# Antibody Fv design against Roseateles single-stranded DNA-binding protein

Target sequence (residues written without a prefix): MDLTKRTVEVVGIKLAPWEMDGKKGVTSELYRKVALDDRRNDGENRVIKGHCTAAIKVDEKLLRRIVHLPVPFWCELTEEEMSNGKTVQQVVVDLRPVDLAKPSKGNAAAAAA

Starting Fv (heavy chain H: and light chain L:, each numbered sequentially): VH: QVQLVQSGGGVVQPGRSLKLSCLASGYTFSKYAINWVKQRPGRGLEWIGRIIFKYGLIHYNQDFKDRFTISRDKSKNTLYLQMNSLRPEDTAVYYCARLRDFELDDWGQGTLVTVSS VL: DIQMTQSPSTLSASVGDRVTITCKASENIEDYLSWYQQKPGKAPKLLIYGASSLETGVPSRFSGSGSGTDFTLTISSLQPDDFATYYCGQFDVDTITFGQGTKVEVK

Structure prediction before any mutation:
């Protein structure tokens, strides 16, 4: 059993029920900020800079823990490597918000700057 | 100063409706979830539901969702609790409160609702 | 829903006493627990968040401890201003539940 921890910057959350052809489910994802791969820039023909997002599937119970938090925030993910016998995937088994801003009641707007 | 200022309470007859207001001032209201909490006289605290103001994302305690509606007016920085088909057991003080992270760190002053004949 | 059980329901104490109030969760809530103080006619006031973190402006005689399912609020030396009702509160998945309250009253 491999447990790994990594800290990601959560910039989005999607928790959305769906129904199609008699099947029901819930999309349950967080979106982390990820740097674009700029290692092959040449400044002339290849110009890559900045960030994008990457989705991570999270069990609905775990995601509901954080759905109320203002984005962005940093979150520690605990992941376990799991297999169905054919493929191996990383599964989020725990999450914990970290380094949350605690703006004073009168300073919430100033803390955002 | 961060303030949650409540209004809209009063005495009403059973079966009637009442709309409570919670005005936020002094901070960016839109990022946070604001909650409604009920306290019957001489009783403990009971969570009704919340709304994340920016997104209009509402979640209810299932015991209240059939008669109570949470809404907001973005232009007035105000949240509402619409209470329908009021019963004597709805007699209570109602609070609005901000959920900072996992705690209610800022509370309105409370609004008394009395349901009696 | 997670059930929160406080004890005792009522506590008689004198100024200067060490007061201990406990709160038990029906399942593991890690450290996502808060303590609130309420005086008659007033809104609740946050004392402790994250099980043990003291809210700004709260006197240092208040402290919180515990994690998982068992939590304690301690007042090291009770003052006249501390006669009030105390509630624990926790965030479950997407709901909030409170303990029944503990009234601390003069002996």
């Amino acid at each position: 059993m491999d447990l790994t921890k990594r800290t990601v910057e959560v910039v989005g959350i999607k928790l959305a029920p769906w129904e199609m052809d008699g099947k029901k489910g819930v999309t349950s994802e967080l979106y982390r900020k990820v740097a674009l791969d700029d290692r092959r820039n040449d400044g002339e023909n290849r110009v890559i800079k900045g960030h994008c997002t990457a989705a991570i599937k999270v069990d609905e119970k775990l995601l509901r823990r954080i759905v109320h938090l203002p984005v962005p925030f940093w979150c520690e993910l605990t992941e376990e490597e799991m297999s169905n016998g054919k493929t191996v995937q990383q599964v989020v088994v725990d999450l914990r918000p970290v380094d949350l801003a605690k703006p004073s009641k009168g300073n919430a707007a100033a803390a955002a700057a | 100063q961060v303030q949650l200022v409540q209004s809209g309470g009063g005495v009403v007859q059973p079966g009637r409706s009442l709309k409570l207001s919670c005005l936020a001032s002094g901070y960016t209201f839109s990022k946070y979830a604001i909650n409604w909490v009920k306290q019957r006289p001489g009783r403990g605290l009971e969570w009704i539901g919340r709304i994340i103001f920016k997104y209009g994302l509402i979640h209810y305690n299932q015991d209240f969702k059939d008669r109570f509606t949470i809404s907001r007016d973005k232009s007035k920085n105000t949240l509402y609790l619409q209470m329908n088909s009021l019963r004597p057991e709805d007699t209570a003080v109602y609070y609005c409160a901000r959920l900072r992270d996992f705690e209610l760190d800022d509370w309105g002053q409370g609004t008394l609702v009395t349901v009696s004949s | 829903d997670i059930q929160m059980t406080q004890s005792p329901s009522t506590l008689s104490a004198s100024v200067g006493d060490r007061v201990t109030i406990t709160c038990k969760a029906s399942e593991n809530i890690e450290d996502y627990l808060s303590w609130y103080q309420q005086k008659p006619g007033k809104a609740p006031k946050l004392l402790i968040y994250g099980a043990s973190s003291l809210e700004t402006g709260v006197p240092s005689r208040f402290s919180g401890s515990g994690s998982g399912t068992d939590f304690t609020l301690t007042i090291s030396s009770l003052q006249p201003d501390d006669f009030a009702t105390y509630y624990c509160g926790q965030f479950d998945v997407d709901t909030i539940t409170f303990g029944q309250g503990t009234k601390v009253e003069v002996k």

All structures and binding changes here are computed predictions, not lab measurements.

## Mutant 1: L:V93->Y

L:V93 sits in CDR-L3, and its contacts are unknown because the starting Fv has no reliable pose. The predicted affinity flag for L:V93->Y is up.

The tyrosine lies against K61 and R65 on a target helix, probably offering these long, charged side chains a more polar partner than valine does. This mutant becomes the parent sequence.

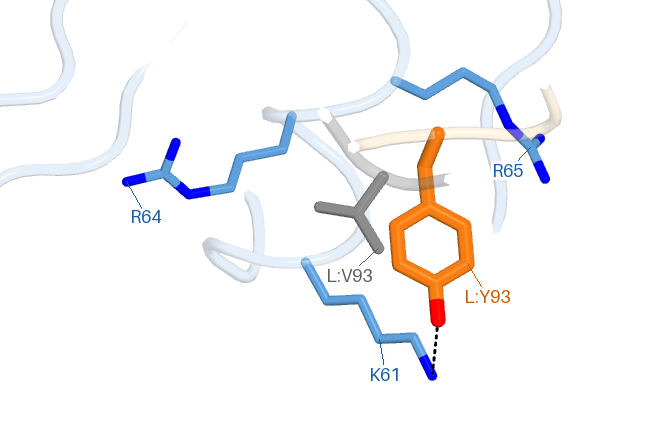
L:V93->Y (old side chain gray, new orange) beside target K61, R64 and R65 (blue). Dashes in these pictures mark polar contacts in a single prediction; the text follows the consensus of the predictions, so the two can differ.

## Mutant 2: L:D94->E

L:D94, in CDR-L3, rests against target R64 and forms a salt bridge with it. The predicted call on L:D94->E is that it sharply reduces binding.

The model no longer places the Fv reliably. The charge is unchanged, so this parent may be sensitive to the extra length, but the contacts do not settle it. The edit is dropped.

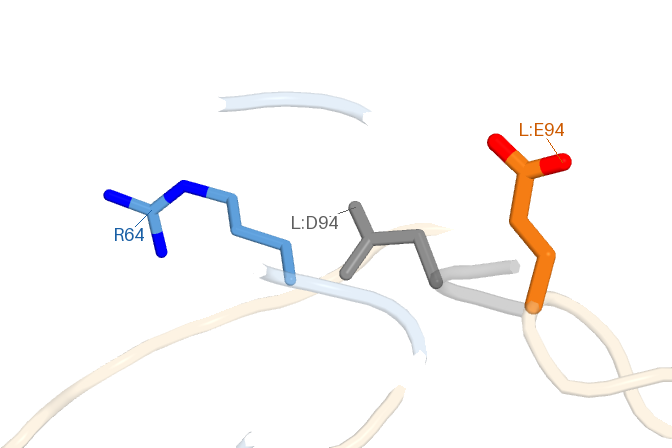
L:D94->E beside target R64.

## Mutant 3: L:Y32->L

L:Y32, in CDR-L1, lies against target R65. The L:Y32->L variant is expected to bind far less tightly than the parent sequence.

No dependable pose emerges. A flat aromatic ring suits arginine's guanidinium group, and branched leucine is probably a poor substitute. Tyrosine stays.

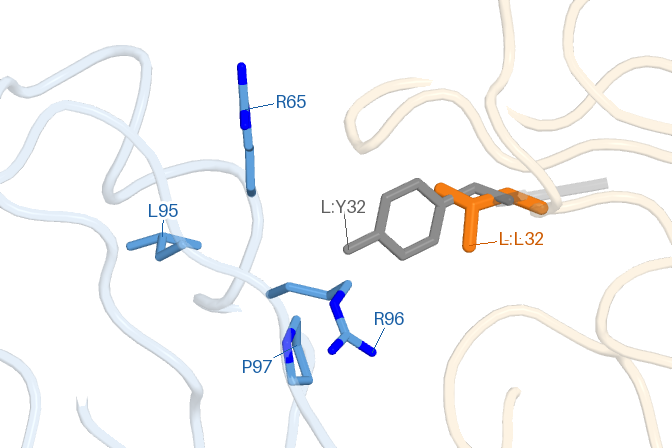
L:Y32->L with target R65, L95, R96 and P97.

## Mutant 4: L:Y93->D

L:Y93 contacts target K61 and R65. The predicted affinity flag for L:Y93->D is essentially flat.

Aspartate only grazes K61 and R64, and H:E103 loses its salt bridge to K102. A negative charge near this basic helix may offset the lost packing, so a ring appears optional here. The parent sequence keeps tyrosine.

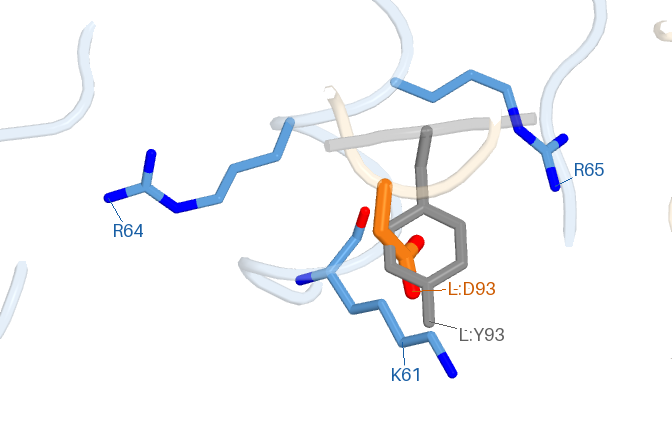
L:Y93->D beside target K61, R64 and R65.

## Mutant 5: H:F102->Q

H:F102, in CDR-H3, nestles against target R65, H68 and P97. For H:F102->Q, the predicted call is a large loss of binding.

The pose becomes uncertain. Flexible, polar glutamine probably cannot replace the broad face that a ring presents to histidine and proline. The edit is discarded.

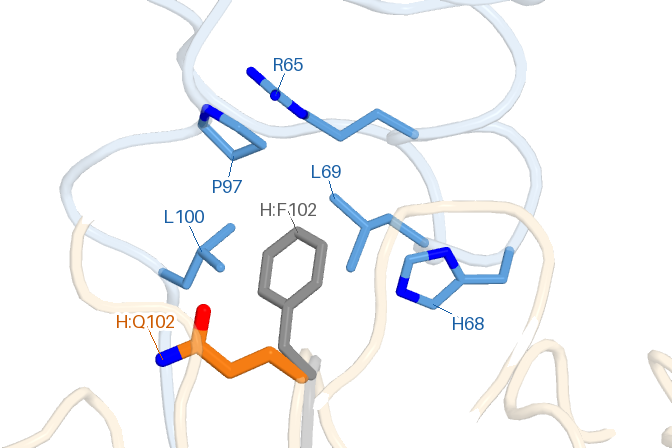
H:F102->Q laid onto the parent's pose, with target R65, H68, L69, P97 and L100.

## Mutant 6: H:L99->Y

H:L99, also in CDR-H3, touches H68 in a target loop. The H:L99->Y variant is expected to bind much more weakly than the parent sequence.

The model finds no convincing placement. The space beside H68 may fit leucine but be too tight for tyrosine. Leucine stays.

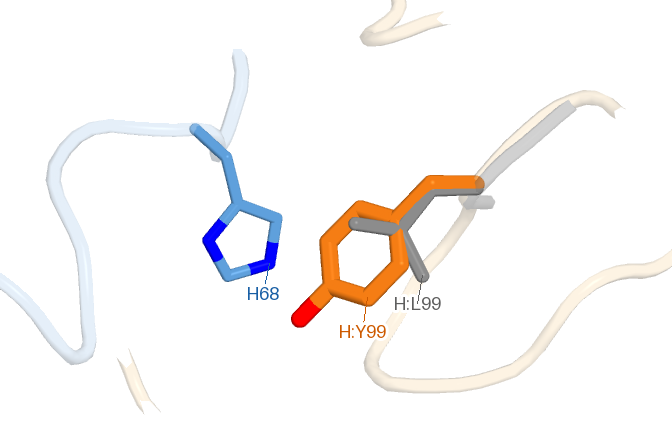
H:L99->Y laid onto the parent's pose, with target H68.

## Mutant 7: L:D31->S

L:D31, in CDR-L1, forms a salt bridge with R96 on a target strand. The predicted affinity flag for L:D31->S is sharply down.

The Fv loses its defined pose. Neutral serine cannot form the salt bridge, which suggests that this charge pair helps anchor the light chain. Aspartate is retained.

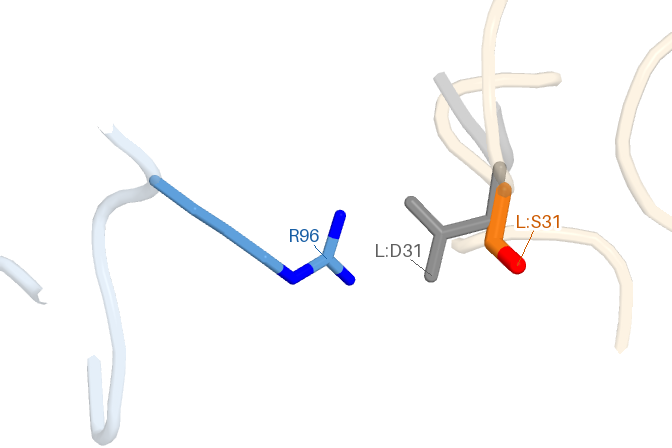
L:D31->S laid onto the parent's pose, with target R96.

## Mutant 8: H:K31->R

H:K31, in CDR-H1, leans on target P70. The predicted call on H:K31->R is little change in binding.

Arginine keeps that contact and adds a hydrogen bond to the V71 backbone, which may be worth little if it competes with water. The edit is not carried forward.

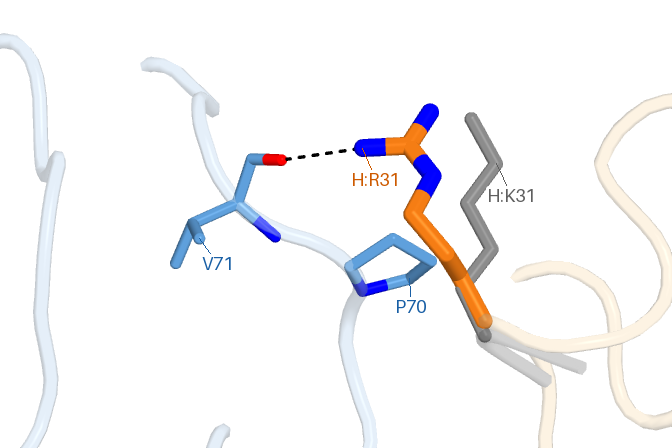
H:K31->R beside target P70 and V71.

## Mutant 9: H:F102->Y

H:F102 lies among target R65, H68 and P97. The H:F102->Y variant is expected to bind about as well as the parent sequence.

Tyrosine contacts H68, P97 and L100 and hydrogen-bonds to the R65 backbone. The pose shifts: H:D101 meets L69, while it and H:R100 lose their contacts with K102. Taken with the glutamine result, this suggests that the ring is what matters. Phenylalanine stays.

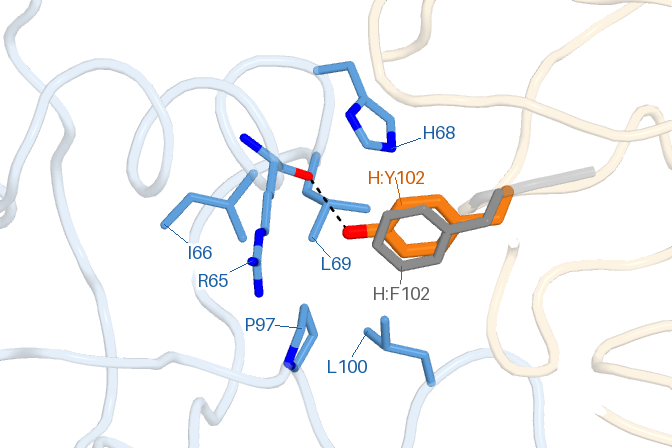
H:F102->Y with target R65, H68, L69, P97 and L100.

## Mutant 10: L:E30->D

L:E30, in CDR-L1, forms salt bridges with target R65 and R96 but sits near the like charge of target D94. The predicted affinity flag for L:E30->D is roughly flat.

The shorter aspartate only brushes R96. Relief from repulsion may balance the lost bridges. The parent sequence is unchanged.

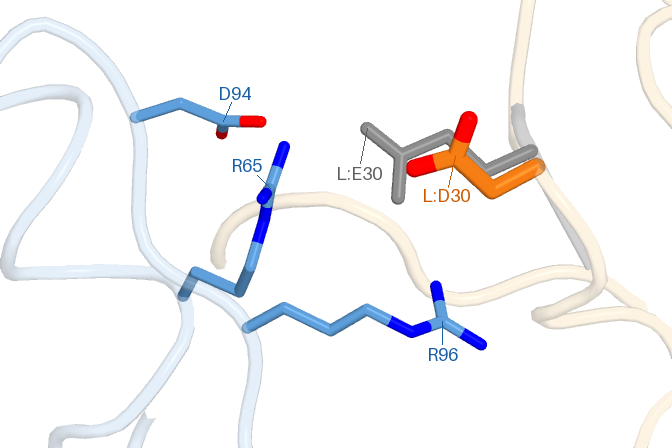
L:E30->D with target R65, D94 and R96.

## Mutant 11: H:R100->F

H:R100, in CDR-H3, lies against target K102 even though both are positive. For H:R100->F, the predicted call is reduced binding.

Removing the repulsion brings no benefit, and the pose becomes unreliable. Arginine's flexible packing or its support of the loop may matter more than its charge. The edit is dropped.

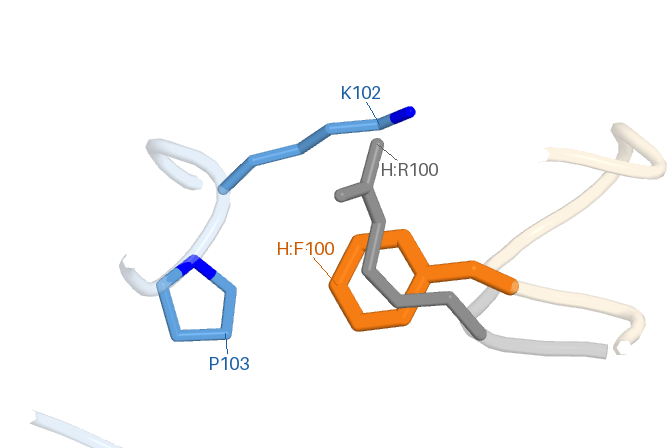
H:R100->F beside target K102 and P103.

## Mutant 12: L:D92->Y

L:D92, in CDR-L3, forms a salt bridge with target R65. The L:D92->Y variant is expected to bind far more tightly than the parent sequence.

Tyrosine packs against R65 and hydrogen-bonds to it through its own backbone. H:F102, L:E30 and L:Y32 all lose contact with R65, and H:F102 picks up L69. The ring probably gives the arginine a better resting place than the charge pair does, letting the neighbors resettle. This mutant becomes the parent sequence.

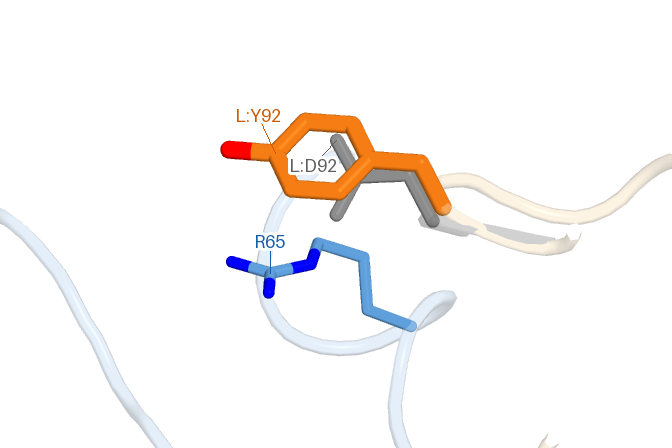
L:D92->Y beside target R65.

## Mutant 13: L:D94->E

In the new parent sequence, L:D94 only skims target R64. The predicted affinity flag for L:D94->E is about flat.

Glutamate reaches R64, packing against it and forming a salt bridge. Meanwhile H:Q1, H:Y32 and H:R100 lose contact with G106, P103 and K102, respectively, which may cancel the gain. The contrast with mutant 2 suggests that the edit's effect depends on its surroundings. It is not kept.

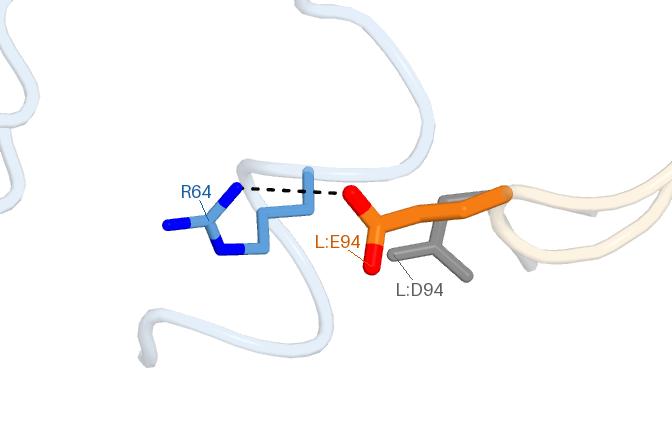
L:D94->E beside target R64.

## Mutant 14: H:D105->L

H:D105, in CDR-H3, touches target K105 and hydrogen-bonds to it through its own backbone. The predicted call on H:D105->L is that binding hardly changes.

Leucine makes no lasting target contact. H:Q1 and H:Y32 lose G106 and P103, while H:R100 escapes the like charge of K102. The lost contacts appear to contribute little on balance. Aspartate stays.

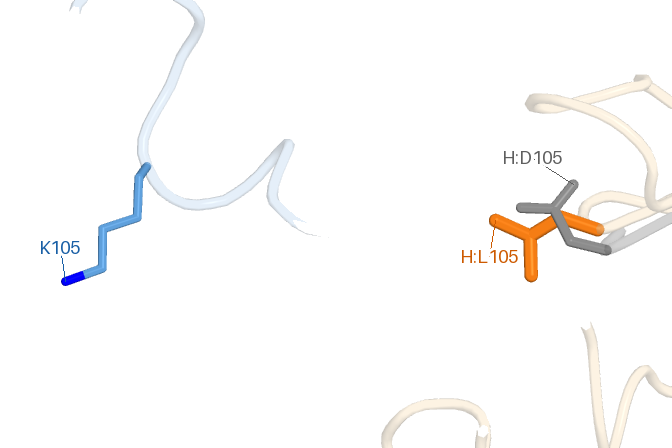
H:D105->L beside target K105.

## Mutant 15: H:R98->T

H:R98, at the base of CDR-H3, lightly touches target P103, S104 and K105. The H:R98->T variant is expected to bind less tightly than the parent sequence.

Threonine hydrogen-bonds to K105, but the pose shifts, H:Y32 and H:R100 lose P103, and H:Q1 loses G106. Arginine may help position its neighbors against this target loop. The edit is dropped.

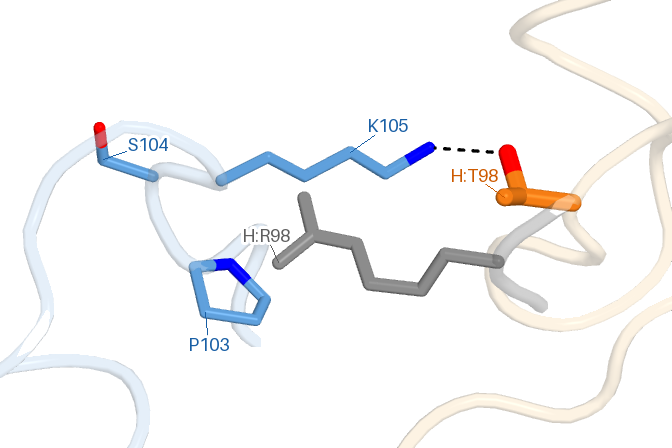
H:R98->T with target P103, S104 and K105.

## Mutant 16: H:D101->G

H:D101, in CDR-H3, contacts target L100, forms a salt bridge with K102 and hydrogen-bonds to H68 through its own backbone. The predicted affinity flag for H:D101->G is up.

Glycine preserves the backbone bond. H:F102 now reaches L100, L:Y49 hydrogen-bonds to K102, and H:R100 no longer sits near that lysine's charge. Removing the side chain probably makes room for a better fit, outweighing the lost salt bridge. This mutant becomes the parent sequence.

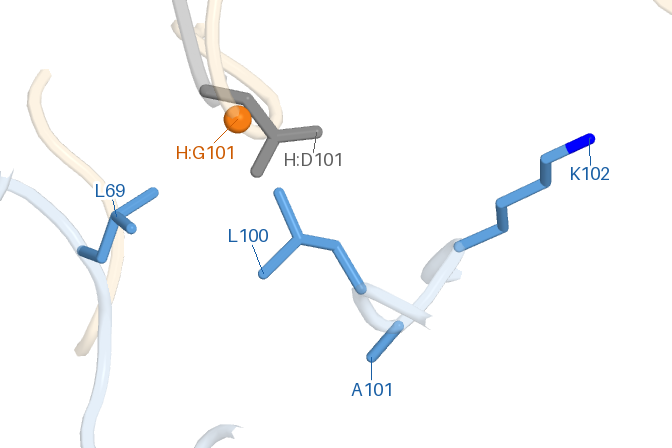
H:D101->G with target L69, L100, A101 and K102.

## Mutant 17: L:D94->E

L:D94 again makes only glancing contact with target R64. For L:D94->E in this parent sequence, the predicted call is no appreciable change in binding.

Glutamate packs against R64 and forms a salt bridge, the pose shifts, and L:Y32 gains a hydrogen bond to R96. These contacts do not explain the flat result. Aspartate stays.

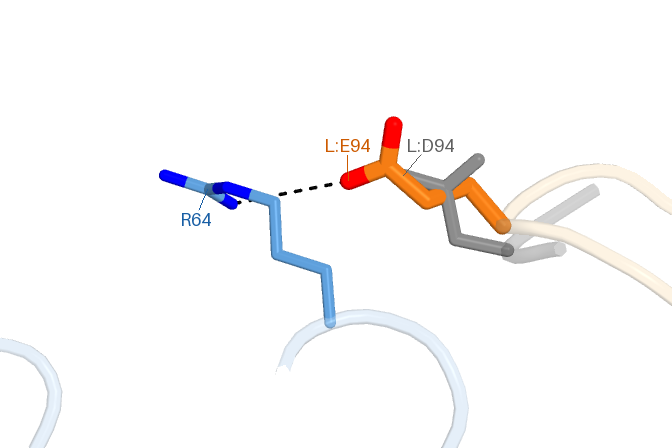
L:D94->E beside target R64.

## Best design and what the target wants

The best design carries L:V93->Y/L:D92->Y/H:D101->G. It is predicted to bind far better than the starting Fv, with moderate confidence in the modelled interface.

Final sequence: VH: QVQLVQSGGGVVQPGRSLKLSCLASGYTFSKYAINWVKQRPGRGLEWIGRIIFKYGLIHYNQDFKDRFTISRDKSKNTLYLQMNSLRPEDTAVYYCARLRGFELDDWGQGTLVTVSS VL: DIQMTQSPSTLSASVGDRVTITCKASENIEDYLSWYQQKPGKAPKLLIYGASSLETGVPSRFSGSGSGTDFTLTISSLQPDDFATYYCGQFYYDTITFGQGTKVEVK

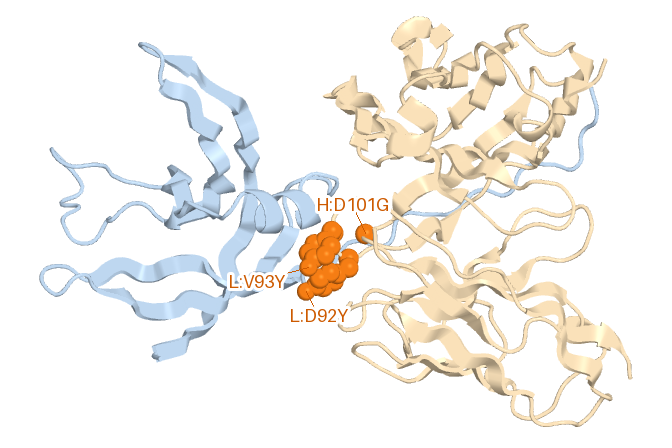
The final complex, with the target pale blue, the binder pale orange and the side chains that differ from the start as orange spheres.

On the target's basic helix, the predictions favor tyrosine at L:92 against R65. L:93, beside K61, does better with tyrosine than with valine, and aspartate performs much like tyrosine when tested. Target R96 calls for an acid at L:31, while L:30 accepts either acid. L:Y32 is best kept too, though it is tested only before L:D92->Y ends its contact with R65.

Around target H68, the predictions favor an aromatic ring at H:102, which also covers L69, P97 and L100, along with leucine at H:99 and glycine at H:101 for the backbone hydrogen bond. Along the K102 to K105 loop, they favor keeping H:R98 and H:R100 despite the nearby positive charges. H:31 and H:105 tolerate the edits tried.

The predictions argue against glutamine at H:102, tyrosine at H:99, serine at L:31 and glutamate at L:94, which is neutral at best. They also warn against chasing salt bridges on this basic surface: the edits at L:92 and H:101 each give one up and improve predicted binding.